# Changing a minibinder against a DUF1844 domain

The binder covers a mostly helical surface of a DUF1844 domain-containing protein from unclassified Acidobacteriota. This surface is rich in leucine, includes a lysine and a pair of glutamates, and extends to the N-terminus of the chain shown.

Target sequence: MSLLTSAMFQMGLAARPGEPPPPPDLVAAQETIDLLLVLQEKTKGNLTKEEEEILNGGLYELRMAFVELNRRMGRPVR

Starting binder, 78 residues: SALLRYLIRALKASMKSMKKKLKKLDEEEEEVEKSGDDSEEAIKAIRFGMKEIRKLLRLDHRMVKVLKEELAEEEANS

Computed backbone of the complex, before any changes:
């Protein structure tokens, strides 16, 4: 499973056929997104245009989905 | 660098998982074709899934190459 797809599963935005989506795990999703951000920085300038679009677009969608899901779940203030 | 080695390992595990899925989809496509059913939508869905996996695999492969070069440079300069 790709790291992009893993983050979607961790946020409950994807499910395997015939299975309910798992409960959201925002801590794991944030960790996977952080890994992708490091990968994006370390590979900057070394990807083809198509590859860069896949990584940047996927990461943008994940970060936007994370913000929306985190807002909707109303994370408790410590 | 422990971080670069960790990222390369994560990407290689991701690639192995995706290659496994790709092989299963290829076998599934063959079985649908062999059954002689006019399952045009099933074949289209399988091919779409394989196409998406190949895009992610190319990205992961490129990122592994970049990170390995970066790791080699760090070790040569240490």
């Amino acid at each position: 499973m790709s790291l992009l797809t893993s983050a979607m599963f961790q946020m409950g935005l994807a499910a395997r056929p015939g299975e309910p989506p798992p409960p959201p795990d925002l801590v794991a999703a944030q960790e996977t997104i952080d890994l992708l951000l490091v990968l994006q920085e370390k590979t900057k300038g070394n990807l083809t245009k198509e590859e860069e679009e896949i990584l940047n677009g996927g990461l943008y969608e994940l970060r936007m989905a994370f913000v929306e899901l985190n807002r909707r779940m109303g994370r408790p203030v410590r | 660098s422990a971080l670069l080695r960790y990222l390369i390992r994560a990407l290689k595990a991701s690639m192995k998982s995706m290659k496994k899925k790709l092989k299963k989809l290829d076998e599934e496509e063959e079985e649908v074709e062999k059954s002689g059913d006019d399952s045009e939508e099933a074949i289209k869905a399988i091919r779409f899934g394989m196409k998406e996996i190949r895009k992610l695999l190319r990205l992961d492969h490129r990122m592994v190459k970049v990170l390995k070069e970066e790791l080699a440079e760090e070790e040569a300069n240490s």

The binder's first helix meets target L35, L39, K42 and the N-terminus, while its second lies along the target from L39 to L55. Each candidate alters the working design, meaning the best one so far. All structures and effects here are computed predictions, so real binding may differ.

## 1. K21E

What happens when binder K21, on the first helix and without steady target contact, reverses its charge? The change is predicted to strengthen binding greatly, and it is kept. E21 has no steady partner either, so direct contacts do not explain the gain.

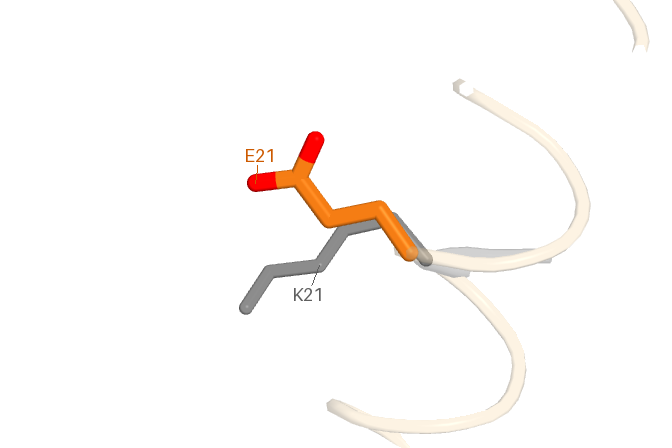
K21E, with no target residue near enough to draw; close-ups show the old side chain in gray, the new in orange and target residues in blue. The close-ups each come from a single predicted structure, whose polar contacts are dashed; a bond that most other predictions lack is treated as absent in the text.

## 2. S14A

Binder S14, on the first helix, hydrogen-bonds to the backbone of target M1. Can alanine take its place? This candidate is expected to be a far weaker binder, so S14 stays. The complex can no longer be modelled with confidence. Alanine lacks the hydroxyl, which suggests that the hydrogen bond helps position the binder.

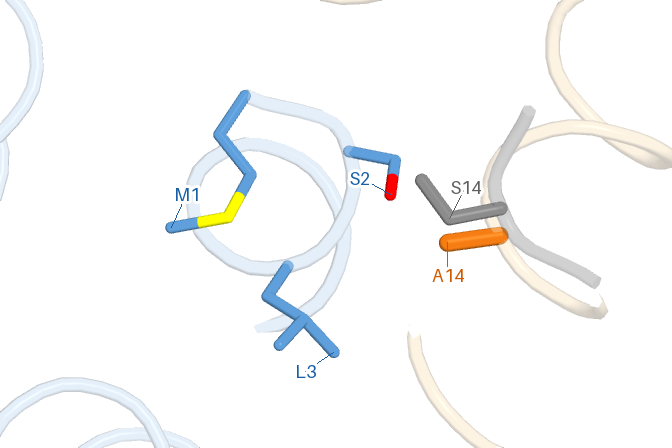
S14A beside target M1, S2 and L3.

## 3. R62K

On the second helix, binder R62 rests against target L47 and forms a salt bridge with target E51. Does lysine serve equally well? Binding is predicted to weaken sharply, and the change is dropped. No reliable arrangement of the chains emerges. Since the charge is preserved, arginine's reach or its broad, hydrogen-bonding guanidinium group probably matters.

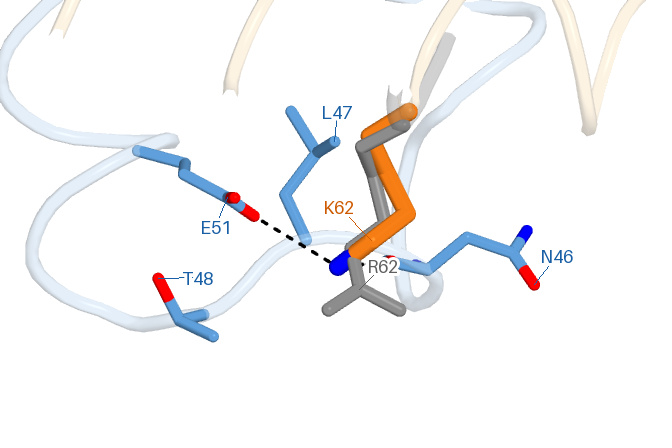
R62K with target N46, L47, T48 and E51.

## 4. L56H

What does histidine do in place of binder L56, a second-helix residue touching target S2? It is predicted to strengthen binding greatly and joins the working design. H56 still touches S2 and also reaches target I54. Elsewhere, binder L7 meets target K42, and binder E21 hydrogen-bonds to the backbone of target M1. A polar ring may suit the space beside serine better than leucine does, letting the binder settle differently.

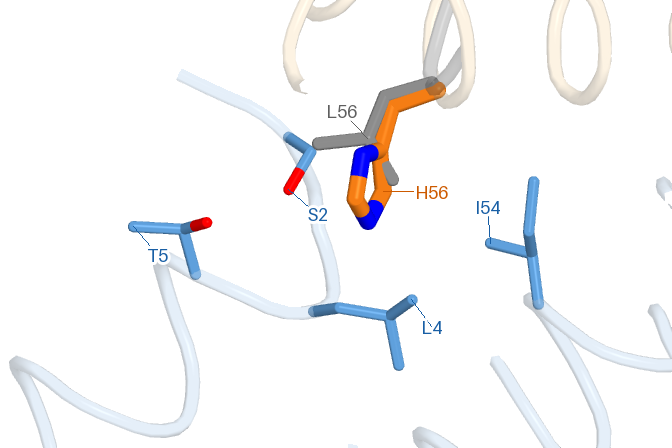
L56H among target S2, L4, T5 and I54.

## 5. K19E

Binder K19 sits on the first helix with no lasting target contact. Does a switch to glutamate matter? Predicted binding is about the same, and K19 is retained. E19 also finds no partner, so adding negative charge does not appear to help in itself.

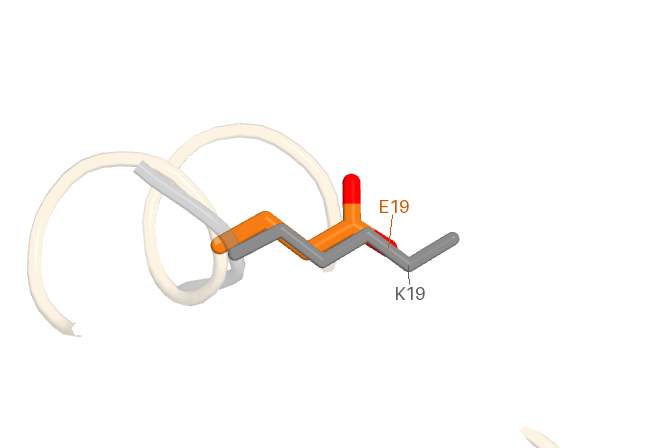
K19E, with no target residue close enough to show.

## 6. K34Q

What if binder K34, further along that helix and also outside the interface, becomes a neutral glutamine? The candidate is expected to bind about as well and is not carried forward. Q34 stays clear of the target, which probably explains the indifference.

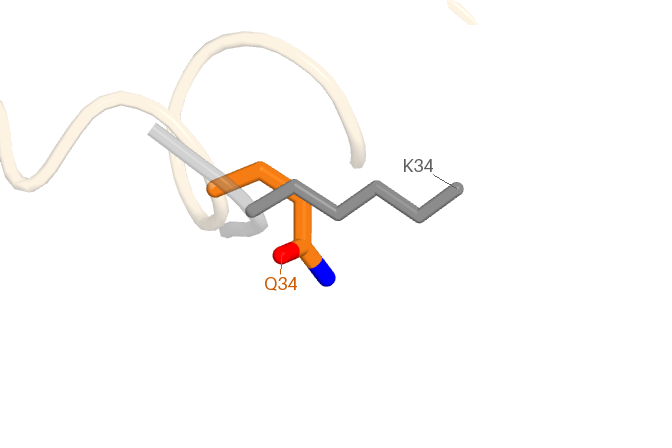
K34Q, with no target residue in drawing range.

## 7. D60H

Binder D60, on the second helix, makes no consistent contact with the target. How does histidine fare there? This candidate is expected to be a stronger binder and becomes the working design. H60 lies against target S2 and L3 and hydrogen-bonds to the L3 backbone. Binder S14 now touches target L3 too, and binder H56 gains a hydrogen bond to target S2. The ring seems to complete a network around the target's N-terminus.

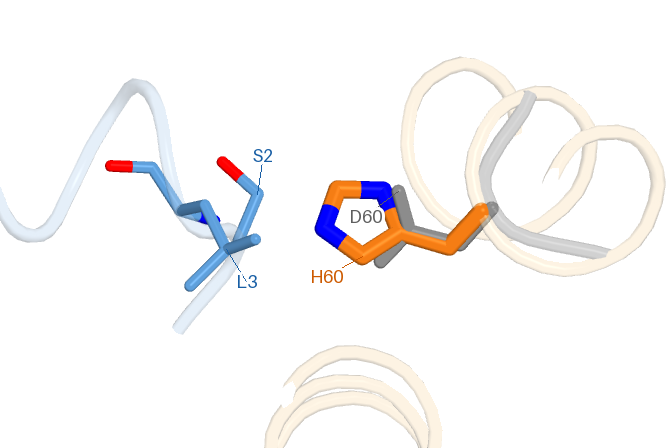
D60H next to target S2 and L3.

## 8. M18H

Can histidine replace binder M18, which leans on target M1 and S2 from the first helix? The change is predicted to weaken binding severely, and M18 remains. The binder's placement becomes uncertain, leaving no new contacts to interpret. A flexible, nonpolar methionine may fit where a rigid, polar ring cannot.

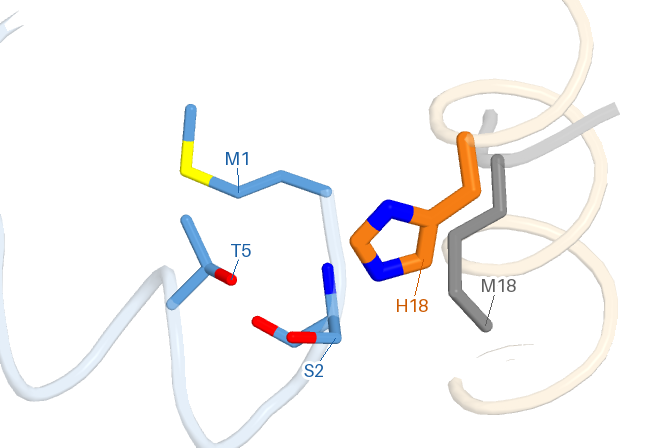
M18H with target M1, S2 and T5.

## 9. K44A

Binder K44 is on the second helix, without a regular partner on the target. What follows from trimming it to alanine? Expected binding hardly moves, and the working design stands. A44 is likewise out of contact, so the interface presumably loses nothing.

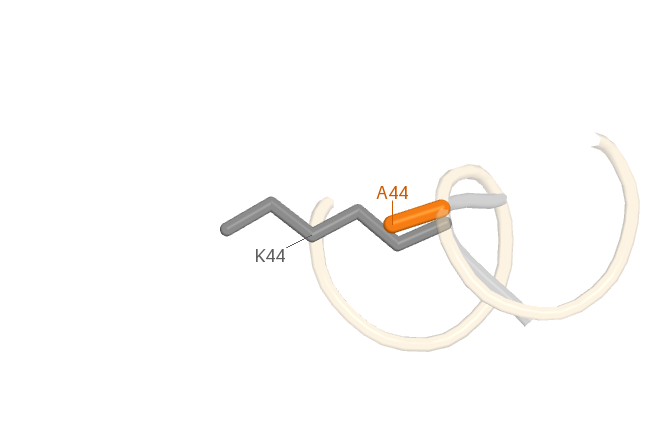
K44A, with no target residue near enough to appear.

## 10. L3E

Near the start of the first helix, binder L3 only grazes target V38 and K42. What does glutamate do here? It is predicted to leave binding much as it was and is not adopted. E3 does lie against target K42 and form a salt bridge with it. That pair may add little because it is exposed to water, or because binder E70 already pairs with the same lysine.

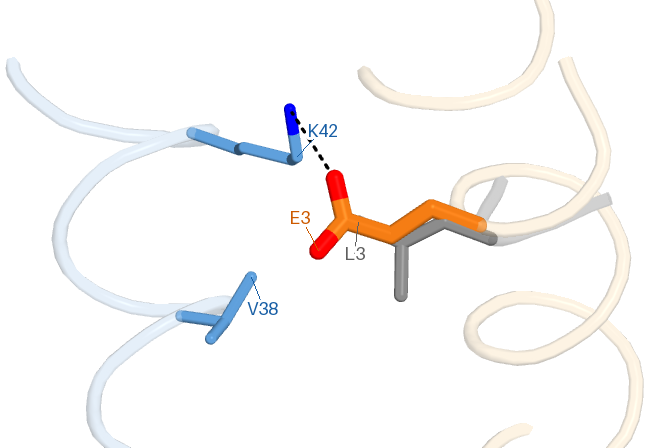
L3E beside target V38 and K42.

## 11. R58A

Binder R58, on the second helix, forms a salt bridge with target E50. How does alanine compare? The candidate is expected to be neither a stronger nor a weaker binder, and R58 stays. A58 loses the bridge and merely brushes target E51, suggesting that this charge pair contributes little.

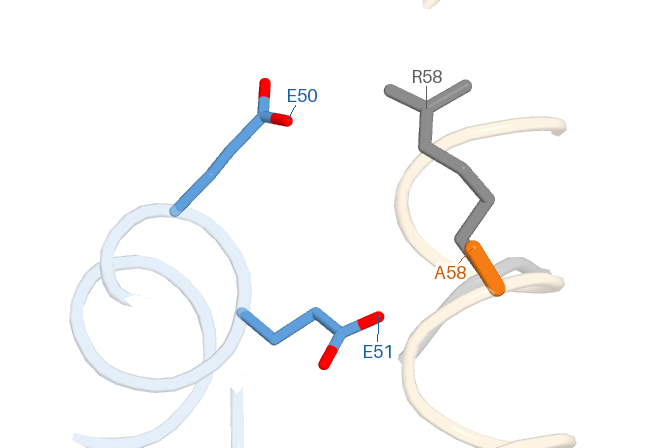
R58A near target E50 and E51.

## 12. L7Q

What happens when glutamine replaces binder L7, which nestles against target L35, L39 and K42 from the first helix? A weaker binder is expected, so leucine is kept. Q7 holds on to L35 alone. Binder Y6 loses its contact with target L35, although binder L67 gains one with target L39. A polar amide is probably a poor match for this leucine patch.

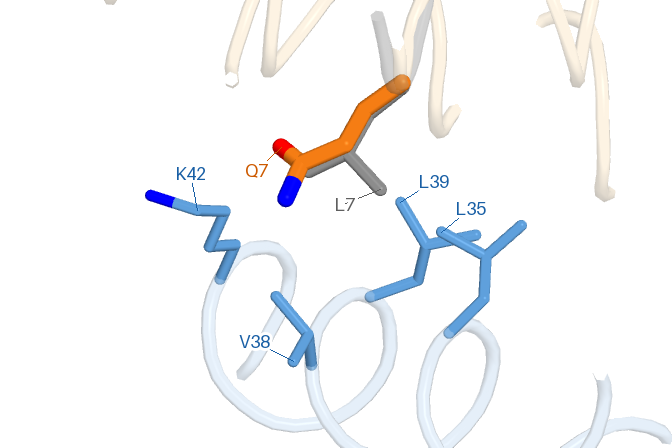
L7Q with target L35, V38, L39 and K42.

## 13. L59S

From the second helix, binder L59 sits among target L47, E51, I54 and L55. Can serine fill this role? The change is predicted to weaken binding greatly and is discarded. No dependable bound structure results. Small, polar serine would likely leave a gap in a largely hydrophobic pocket.

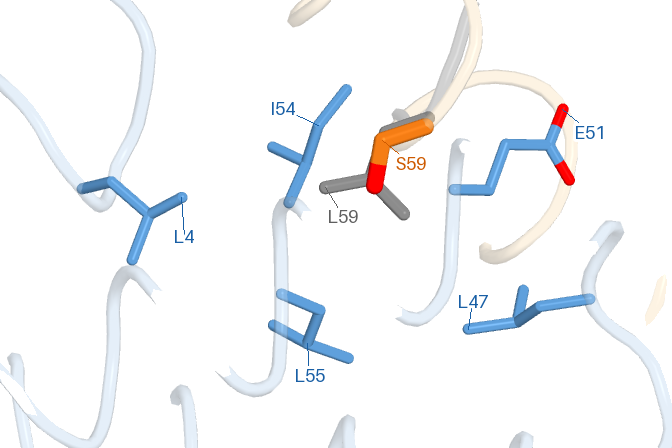
L59S laid onto the earlier design's pose, with target L4, L47, E51, I54 and L55.

## 14. S14F

Binder S14 now touches target L3 as well as hydrogen-bonding to the backbone of target M1. What does phenylalanine do in its place? Binding is predicted to weaken, and serine stays. F14 contacts target S2, L3 and S6, but the hydrogen bond is gone and binder Y6 parts from target L35. The ring's added contact apparently fails to make up for the hydroxyl, and its bulk may shift the first helix.

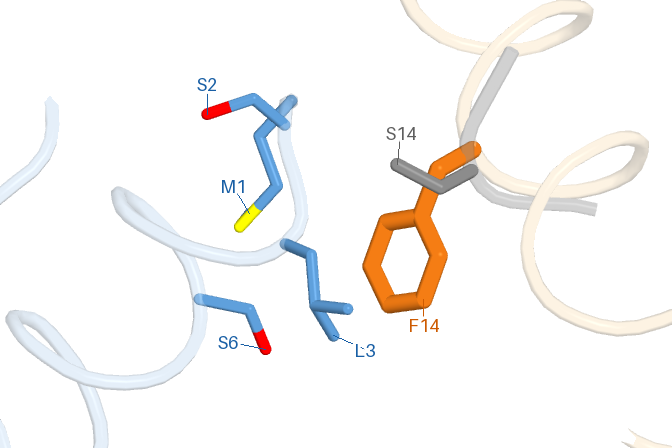
S14F among target M1, S2, L3 and S6.

## 15. K55G

Binder K55 lies against target I54 from the second helix. What if glycine removes that side chain? Predicted binding is essentially unchanged, and the change is not taken up. G55 has only a glancing contact with I54. Binder H56 and L59 also cover that residue in the working design, which may make the lysine dispensable.

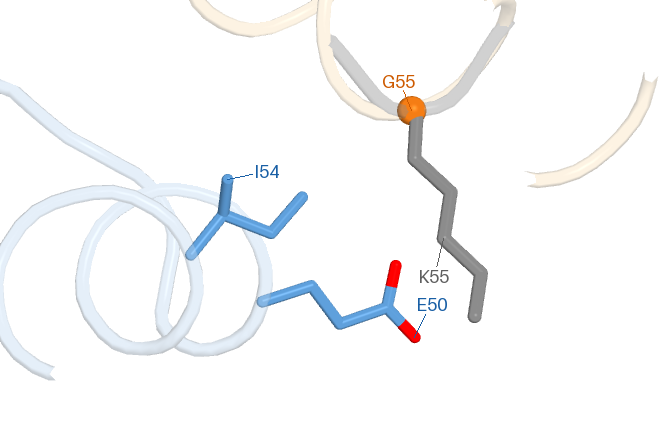
K55G near target E50 and I54.

## 16. A42E

Does glutamate make a difference at binder A42, a second-helix position with no persistent target contact? The candidate is expected to bind much like the working design, which keeps A42. E42 does not engage the target either, the likely reason for the lack of effect.

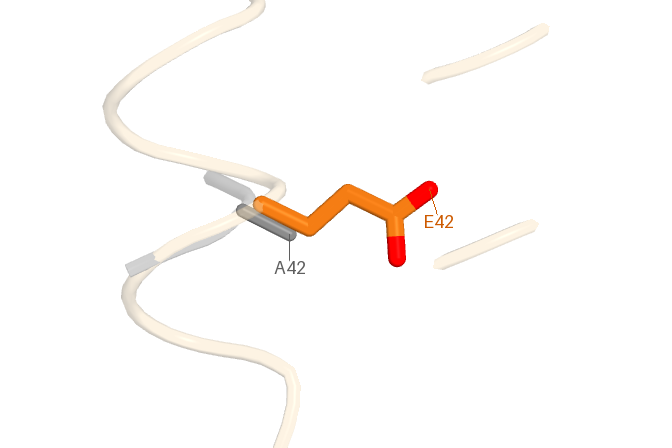
A42E, with no target residue close enough to be drawn.

## The resulting design

The best design overall carries K21E+L56H+D60H. It is expected to be a far stronger binder than the starting design, and its interface is predicted with confidence.

Final sequence: SALLRYLIRALKASMKSMKKELKKLDEEEEEVEKSGDDSEEAIKAIRFGMKEIRKHLRLHHRMVKVLKEELAEEEANS

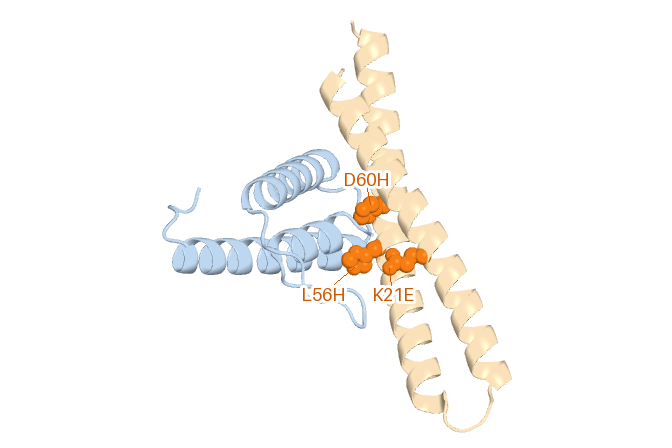
The whole final complex, with the target pale blue, the binder pale orange and the side chains of K21E+L56H+D60H as orange spheres.

## What this target wants from a binder

The predictions favor nonpolar side chains over the target's leucine-rich surface: binder L7 against target L35 and L39, and binder L59 against target L47, I54 and L55. Binder L11 and M63 also cover target L39, though neither is tested here.

Around the target's N-terminus, they favor a small hydrogen-bonding serine at binder position 14, methionine at 18, and histidines at 56 and 60. Glutamate is strongly preferred to lysine at binder position 21, although the final contacts do not show why.

Salt bridges differ in predicted value. Binder R62 is favored opposite target E51, whereas removing the bridge from binder position 58 or adding one from position 3 makes little difference.

The binder changes to avoid, on these predictions, are polar replacements for L7, M18 or L59, loss of the S14 hydroxyl, and even the conservative swap of R62 for lysine.